# Designing a minibinder against ribonuclease VapC

Target sequence: MTPSYLIDTDWIIHYLNGQEEIVKRLVALRKEGLAISVISLAELYEGVYYSTNPKGDKKALDDFLTGVLILGLEDEICKIFGKERGKLRKLKIVIGDFDLLIAATCLCYNLTLLTNNIKHFKIVEKLNIISINKPHK

Starting binder: QRRSKGNRLFFKGLAEEFKKYLAEQGLDSDSEAFTDREAARDALGLNDEEADFYIAYLEQEAQ

Folding the sequences together gives this model.
């Protein structure tokens, strides 16, 4: 399966919580291929083990994962991360390591990022982002 | 087998999509195709595990 979309951690959490707009969008996009980064998987497991119901949360996560491809960190992703970090440092722009690795994954595989963290990611040149408006704007 | 709210809504969305697909083919939701595992799998692009979950969802919805 060749994915077209990478799902950021925040959308996965919204999905698991049953946010209808997020679920509906993922149903609509699934045929074009959905992926997550191993970085998001690590963040999701952090949430599972801090949860009051780790067994239930792990099962919900496992069920979600049956429909997505999990992308590890490859050498080309690491090269893109280094180049982008260097460029952003020259511009005095700060972005978190996890966010930049997720963005580098998208750039490496030419994926569109599904996230509501627009302020975090809009500083990455050539990154395609889809976001859904939140009611608290 | 109880699923999270997000996973249940996902399969509900798949069922709605398959109904639209069948309507485009001149069939309605009473068609044998709607509950046919292989027909849904092929039309919706599901893997085998997802197809099993889809059928389980339909069986629960019918109750």
């Amino acid at each position: 399966m060749t994915p077209s979309y990478l799902i950021d951690t925040d959308w996965i959490i919204h999905y698991l919580n049953g946010q209808e707009e997020i679920v509906k969008r993922l149903v609509a996009l699934r045929k074009e291929g959905l992926a997550i980064s191993v970085i998001s998987l690590a963040e999701l497991y952090e949430g599972v083990y801090y949860s009051t119901n780790p067994k239930g949360d792990k099962k919900a996560l496992d069920d979600f994962l049956t429909g997505v491809l999990i992308l590890g960190l490859e050498d080309e992703i690491c090269k893109i991360f280094g180049k982008e970090r260097g460029k952003l440092r020259k511009l005095k722009i700060v972005i978190g390591d996890f966010d930049l690795l997720i963005a580098a994954t998208c750039l490496c595989y030419n994926l569109t990022l599904l996230t509501n963290n627009i302020k975090h990611f809009k500083i990455v040149e050539k990154l395609n982002i889809i976001s859904i408006n939140k009611p608290h704007k | 087998q109880r699923r999270s709210k997000g996973n249940r809504l996902f399969f509900k969305g798949l069922a709605e999509e398959f109904k639209k697909y069948l309507a485009e083919q001149g069939l309605d939701s009473d068609s044998e195709a709607f509950t046919d595992r292989e027909a849904a799998r092929d039309a919706l692009g599901l893997n085998d595990e997802e197809a099993d979950f889809y059928i389980a969802y339909l069986e629960q919805e019918a109750q």

All structures and binding effects here are computed estimates that experiments would have to confirm.

## 1. L14A

What happens when L14, in the binder's first helix, becomes alanine? The mutation is predicted to weaken binding, so the starting design remains the baseline. L14 rests against target R30, and alanine probably cannot reach that far, though the mutant has no reliably modelled pose.

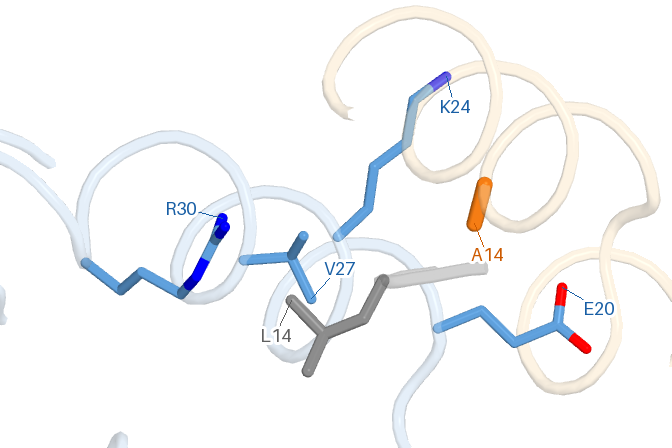
L14A overlaid on the baseline pose near target E20, K24, V27 and R30, with the old side chain gray, the new orange and target residues blue. These views use one predicted model apiece and draw its polar contacts as dashes; a bond that most other predictions lack is treated as absent in the text.

## 2. E49K

How does reversing a charge in helix 3 with E49K affect the binder? The modelled interaction gets much stronger, and this mutant becomes the baseline. Both side chains lie against target T66, so the contacts alone do not explain the gain. Lysine may better suit the nearby negative charge of target D63.

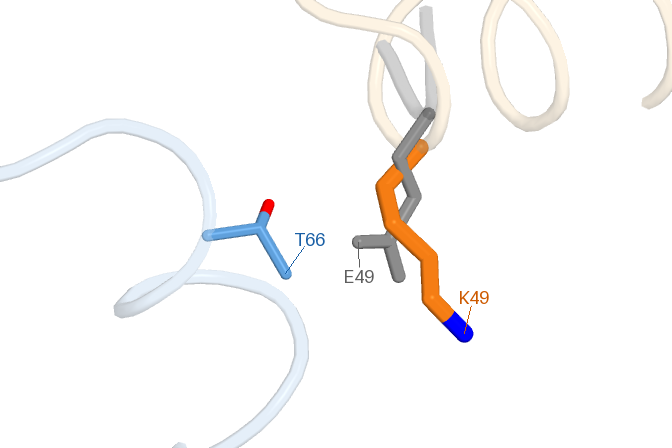
E49K beside target T66.

## 3. N7T

Can threonine stand in for N7 in helix 1? N7T is predicted to be harmless but no improvement, so it is not kept. N7 hydrogen-bonds to target Y15 and the backbone of target A60, whereas threonine only grazes target Y15 and D63. Those bonds appear dispensable here.

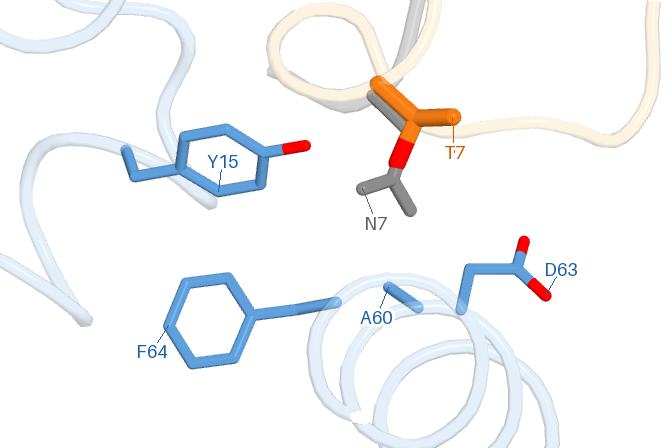
N7T among target Y15, A60, D63 and F64.

## 4. L9M

What comes of L9M, a hydrophobic swap in helix 1? It is predicted to be very harmful. Leucine sits against target G18 and V23, while the methionine mutant cannot be placed with confidence. Leucine's branched shape may fit this patch better than a longer, flexible chain.

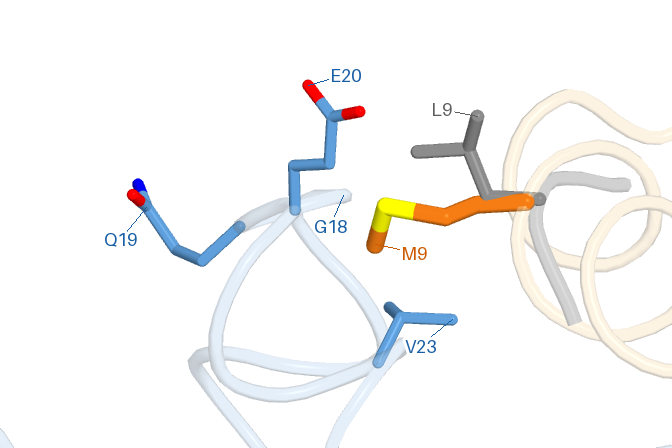
L9M overlaid on the baseline pose near target G18, Q19, E20 and V23.

## 5. F10V

How does helix 1 respond to F10V? The mutant underperforms badly in silico. The phenylalanine ring spans target Y15, V27 and R30. Valine is probably too small to cover that surface, although its pose is uncertain.

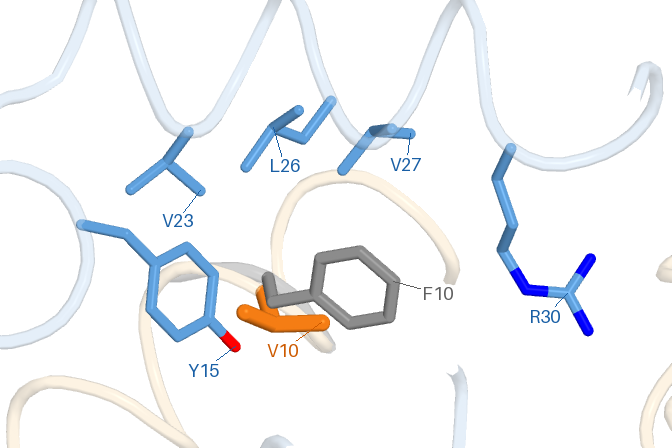
F10V overlaid on the baseline pose near target Y15, V23, L26, V27 and R30.

## 6. R2N and R3L

What do R2N and R3L do together in the binder's opening loop? They are predicted to be helpful, and both join the baseline. Neither arginine holds a steady target contact; afterwards, N2 brushes target K59 and L3 stays free. Binder S4 now meets target A60, and binder N7 trades its bond to that residue's backbone for contact with target D63. The loop may settle differently, but neither mutation can be credited alone.

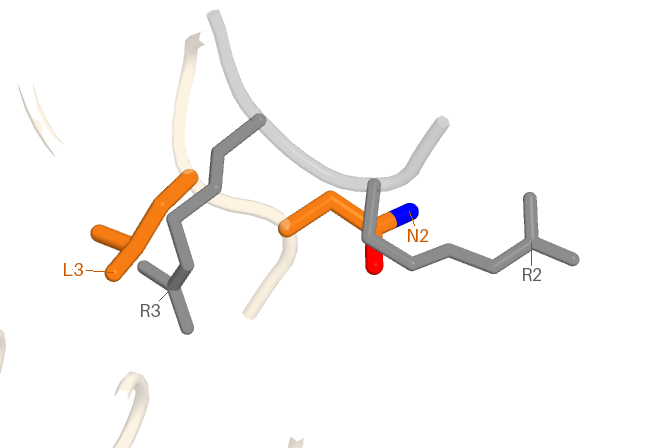
R2N and R3L, with no target residue close enough to show.

## 7. G6S

What if G6S adds a small side chain to helix 1? Predicted binding is essentially unchanged, and the baseline keeps glycine. Glycine only skims the target, whereas serine presses against target Y15 and L16 and bonds to Y15 through its backbone. However, binder N7 loses target Y15 and binder L9 loses target V23, so gains and losses may cancel.

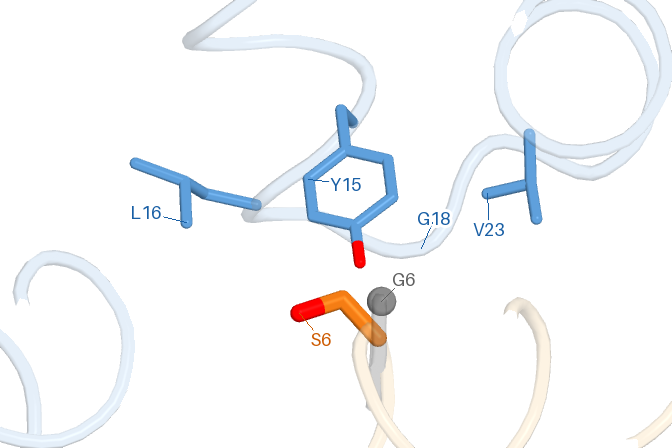
G6S beside target Y15, L16, G18 and V23.

## 8. L9Q

How does the polar mutation L9Q fare in helix 1? The modelled interaction gets weaker. Glutamine retains contact with target G18 and V23 and adds a hydrogen bond to the G18 backbone, while binder N7 stops resting against target Y15. The new bond may not repay the cost of burying an amide.

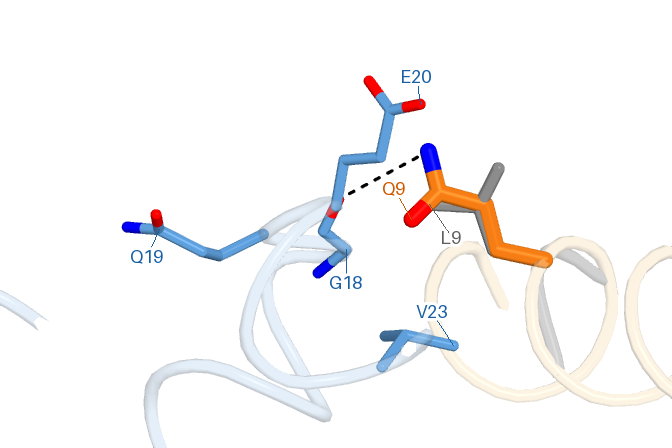
L9Q near target G18, Q19, E20 and V23.

## 9. L46Y

What follows from L46Y, in the loop between helices 2 and 3? It is predicted to weaken binding sharply. Either residue makes only glancing contact with target R30, but elsewhere binder F10 loses target V23 and binder N7 shifts from target D63 to the A60 backbone. The larger ring may disturb how the binder's helices sit.

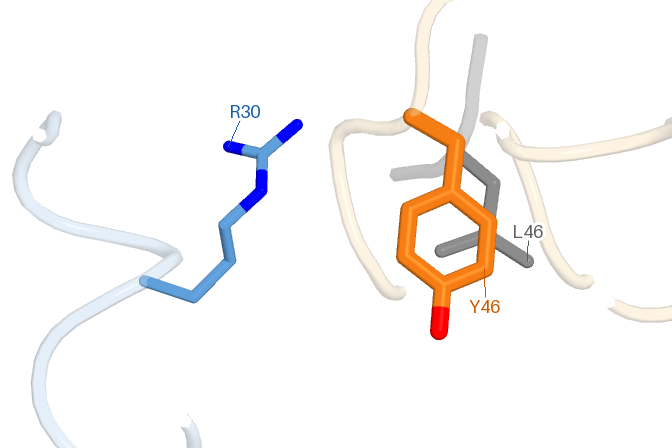
L46Y beside target R30.

## 10. F53M

What is the effect of removing a ring from helix 3 with F53M? The mutant outperforms the baseline in silico and replaces it. Methionine lies against target D63 and T66, as phenylalanine does. Binder N7 and A43 gain hydrogen bonds to target A60 and K31, respectively, while binder G45 and E50 lose their links to target R30. A flexible side chain may seat more easily, though these mixed changes leave the cause unclear.

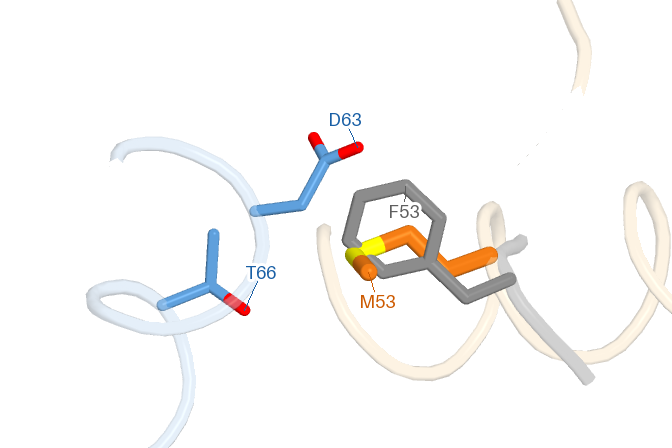
F53M beside target D63 and T66.

## 11. L44M

Does L44M in helix 2 make a difference? The modelled interaction stays about the same, and leucine is retained. Both residues hydrogen-bond to target R30 through their backbone, which probably explains the tolerance. Binder G45 and E50 regain their links to target R30, and binder K5 loses target N17.

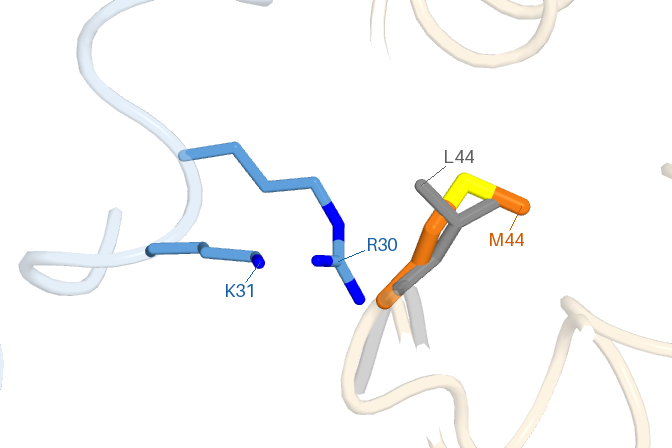
L44M near target R30 and K31.

## 12. S4W

What happens when S4W puts tryptophan in the opening loop? The mutation is predicted to be strongly harmful. Serine just reaches target A60, while tryptophan leans on target D63. Binder K5, N7 and F10 lose contact with target N17, D63 and V23, respectively, suggesting that the added bulk displaces helix 1.

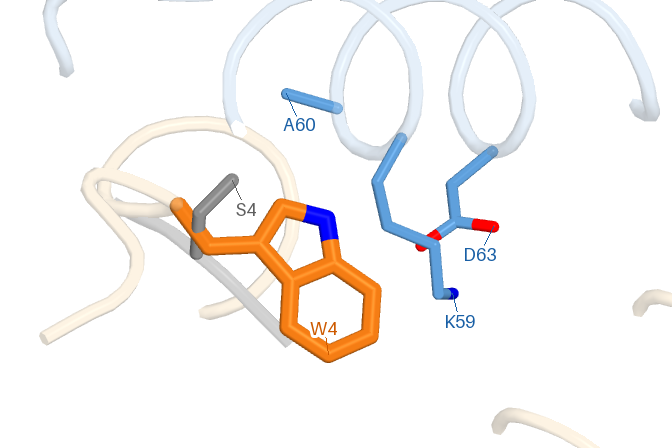
S4W near target K59, A60 and D63.

## 13. G6W

How does tryptophan fare within helix 1, as G6W? This mutant underperforms by a wide margin in silico and yields no trustworthy pose. Glycine lies close to target Y15, L16, G18 and V23, probably leaving too little room for a double ring.

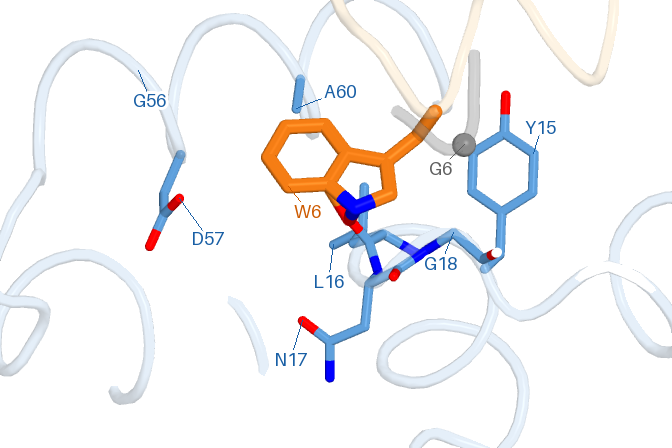
G6W with surrounding target residues, including Y15, L16, N17 and G18.

## 14. G6V

What about the smaller G6V at the same position? The modelled interaction gets much weaker. Valine makes firmer contact with target Y15 than glycine does, but binder K5, N7 and L9 no longer nestle against target N17, Y15 and G18, respectively. Contacts gained farther away do not compensate. Since serine is tolerated, the site seems to accept only very small residues.

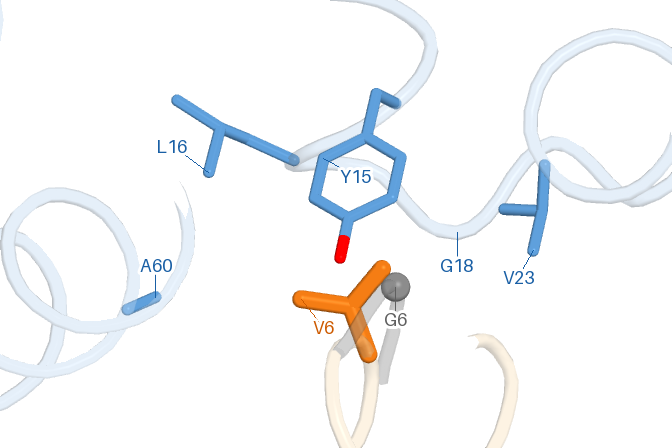
G6V among target Y15, L16, G18, V23 and A60.

## 15. L3E

What does a negative charge from L3E do in the opening loop? It is predicted to be harmful. Leucine lightly touches target D63 in this baseline, whereas glutamate finds no lasting partner, and binder K5, N7 and F10 all lose some contact. Repulsion from target D63 is a possible cause.

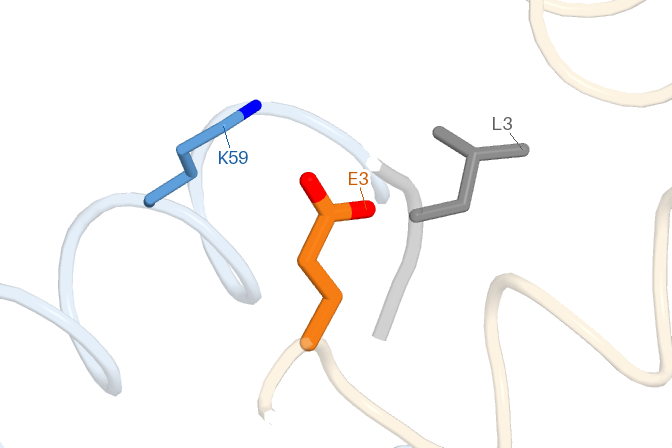
L3E near target K59, with the baseline binder overlaid on the mutant's pose.

## 16. K5F and E17W

How does helix 1 take the aromatic pair K5F and E17W? Together they are predicted to weaken binding greatly. In the baseline, binder K5 rests on target N17, and binder E17 forms salt bridges with target R30 and K31. Tryptophan cannot supply that charge, which may matter, but the pose is unreliable and the two effects cannot be separated.

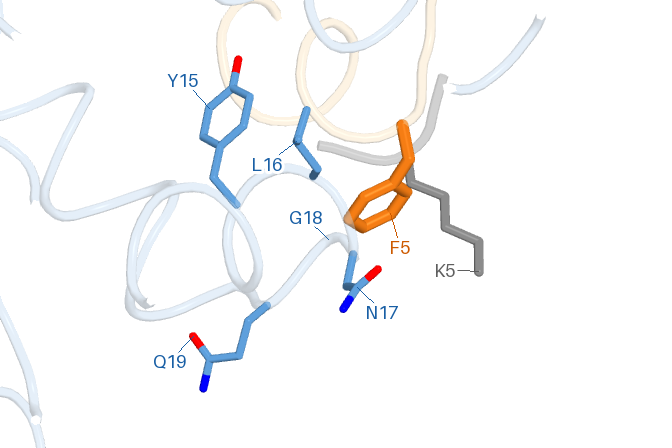
K5F overlaid on the baseline pose near target Y15, L16, N17, G18 and Q19.

## 17. N7Y and F10Y

What results from two tyrosines in helix 1, N7Y and F10Y? The pair is predicted to be very harmful. Binder position 7 still touches target D63 but gives up hydrogen bonds to target Y15 and the A60 and F64 backbones. Position 10 keeps its hydrophobic partners but loses target R30. Because N7T sheds hydrogen bonds harmlessly, crowding is a plausible cause, though either mutation could be responsible.

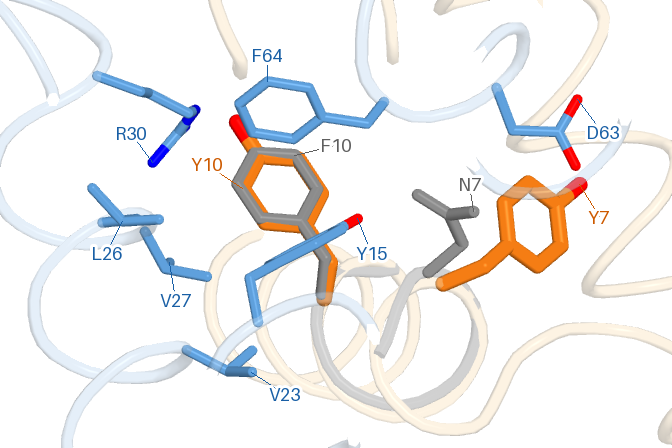
N7Y and F10Y among target Y15, V23, L26, V27, R30, D63 and F64.

## 18. N7D and L46W

How does N7D in helix 1 combine with the loop mutation L46W? The mutant falls far below the baseline in silico. Aspartate preserves the hydrogen bond to target Y15 but brings a negative charge close to target D63. Tryptophan, like leucine, hardly reaches target R30, and binder M53 loses target T66. Charge repulsion, bulk at position 46 as in L46Y, or both may be responsible.

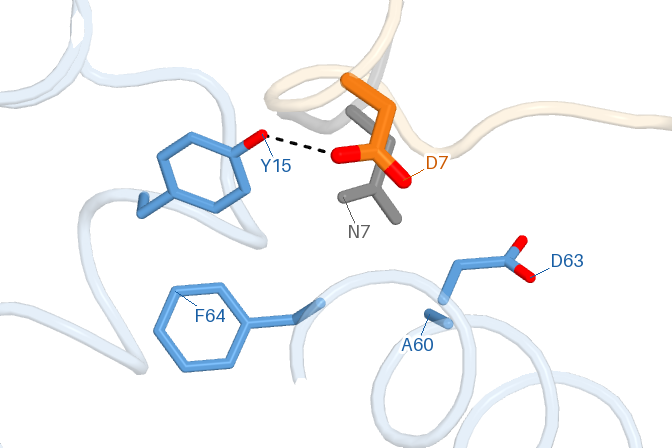
N7D among target Y15, A60, D63 and F64.

## What VapC wants from a binder

The best design is mutant 10, which carries R2N, R3L, E49K and F53M. It has a confidently modelled interface and is predicted to bind far better than the start.

Its sequence: QNLSKGNRLFFKGLAEEFKKYLAEQGLDSDSEAFTDREAARDALGLNDKEADMYIAYLEQEAQ

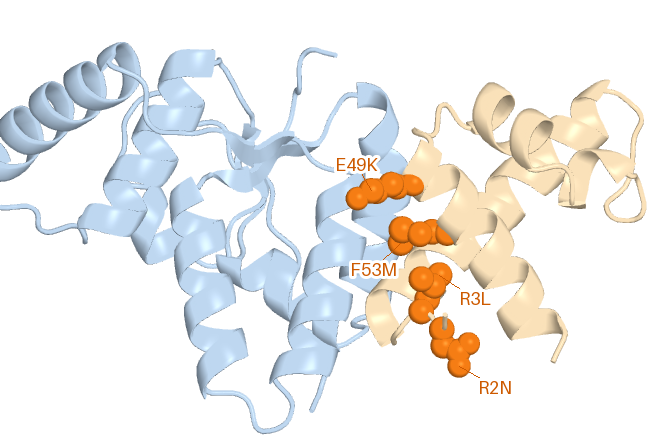
The final complex, with the target pale blue, the binder pale orange and side chains that differ from the start as orange spheres.

The predictions favor an interface built on binder helix 1, with leucine at 9 against target G18 and V23, phenylalanine at 10 across target Y15, V23, L26, V27 and R30, and leucine at 14 against target R30. Position 6 does best with glycine or serine, and position 7 with a compact, neutral polar residue. Glutamate at 17 complements target R30 and K31, though it is never tested alone.

Beyond that helix, the binder's backbone at 43 and 44 bonds to target K31 and R30, and binder N47 bonds to the backbone of target T66. Near target D63 and T66, the predictions prefer lysine over glutamate at 49 and methionine over phenylalanine at 53. They disfavor large rings at 4, 6 and 46, a negative charge at 3, and new contacts that come with a loosened fit along helix 1.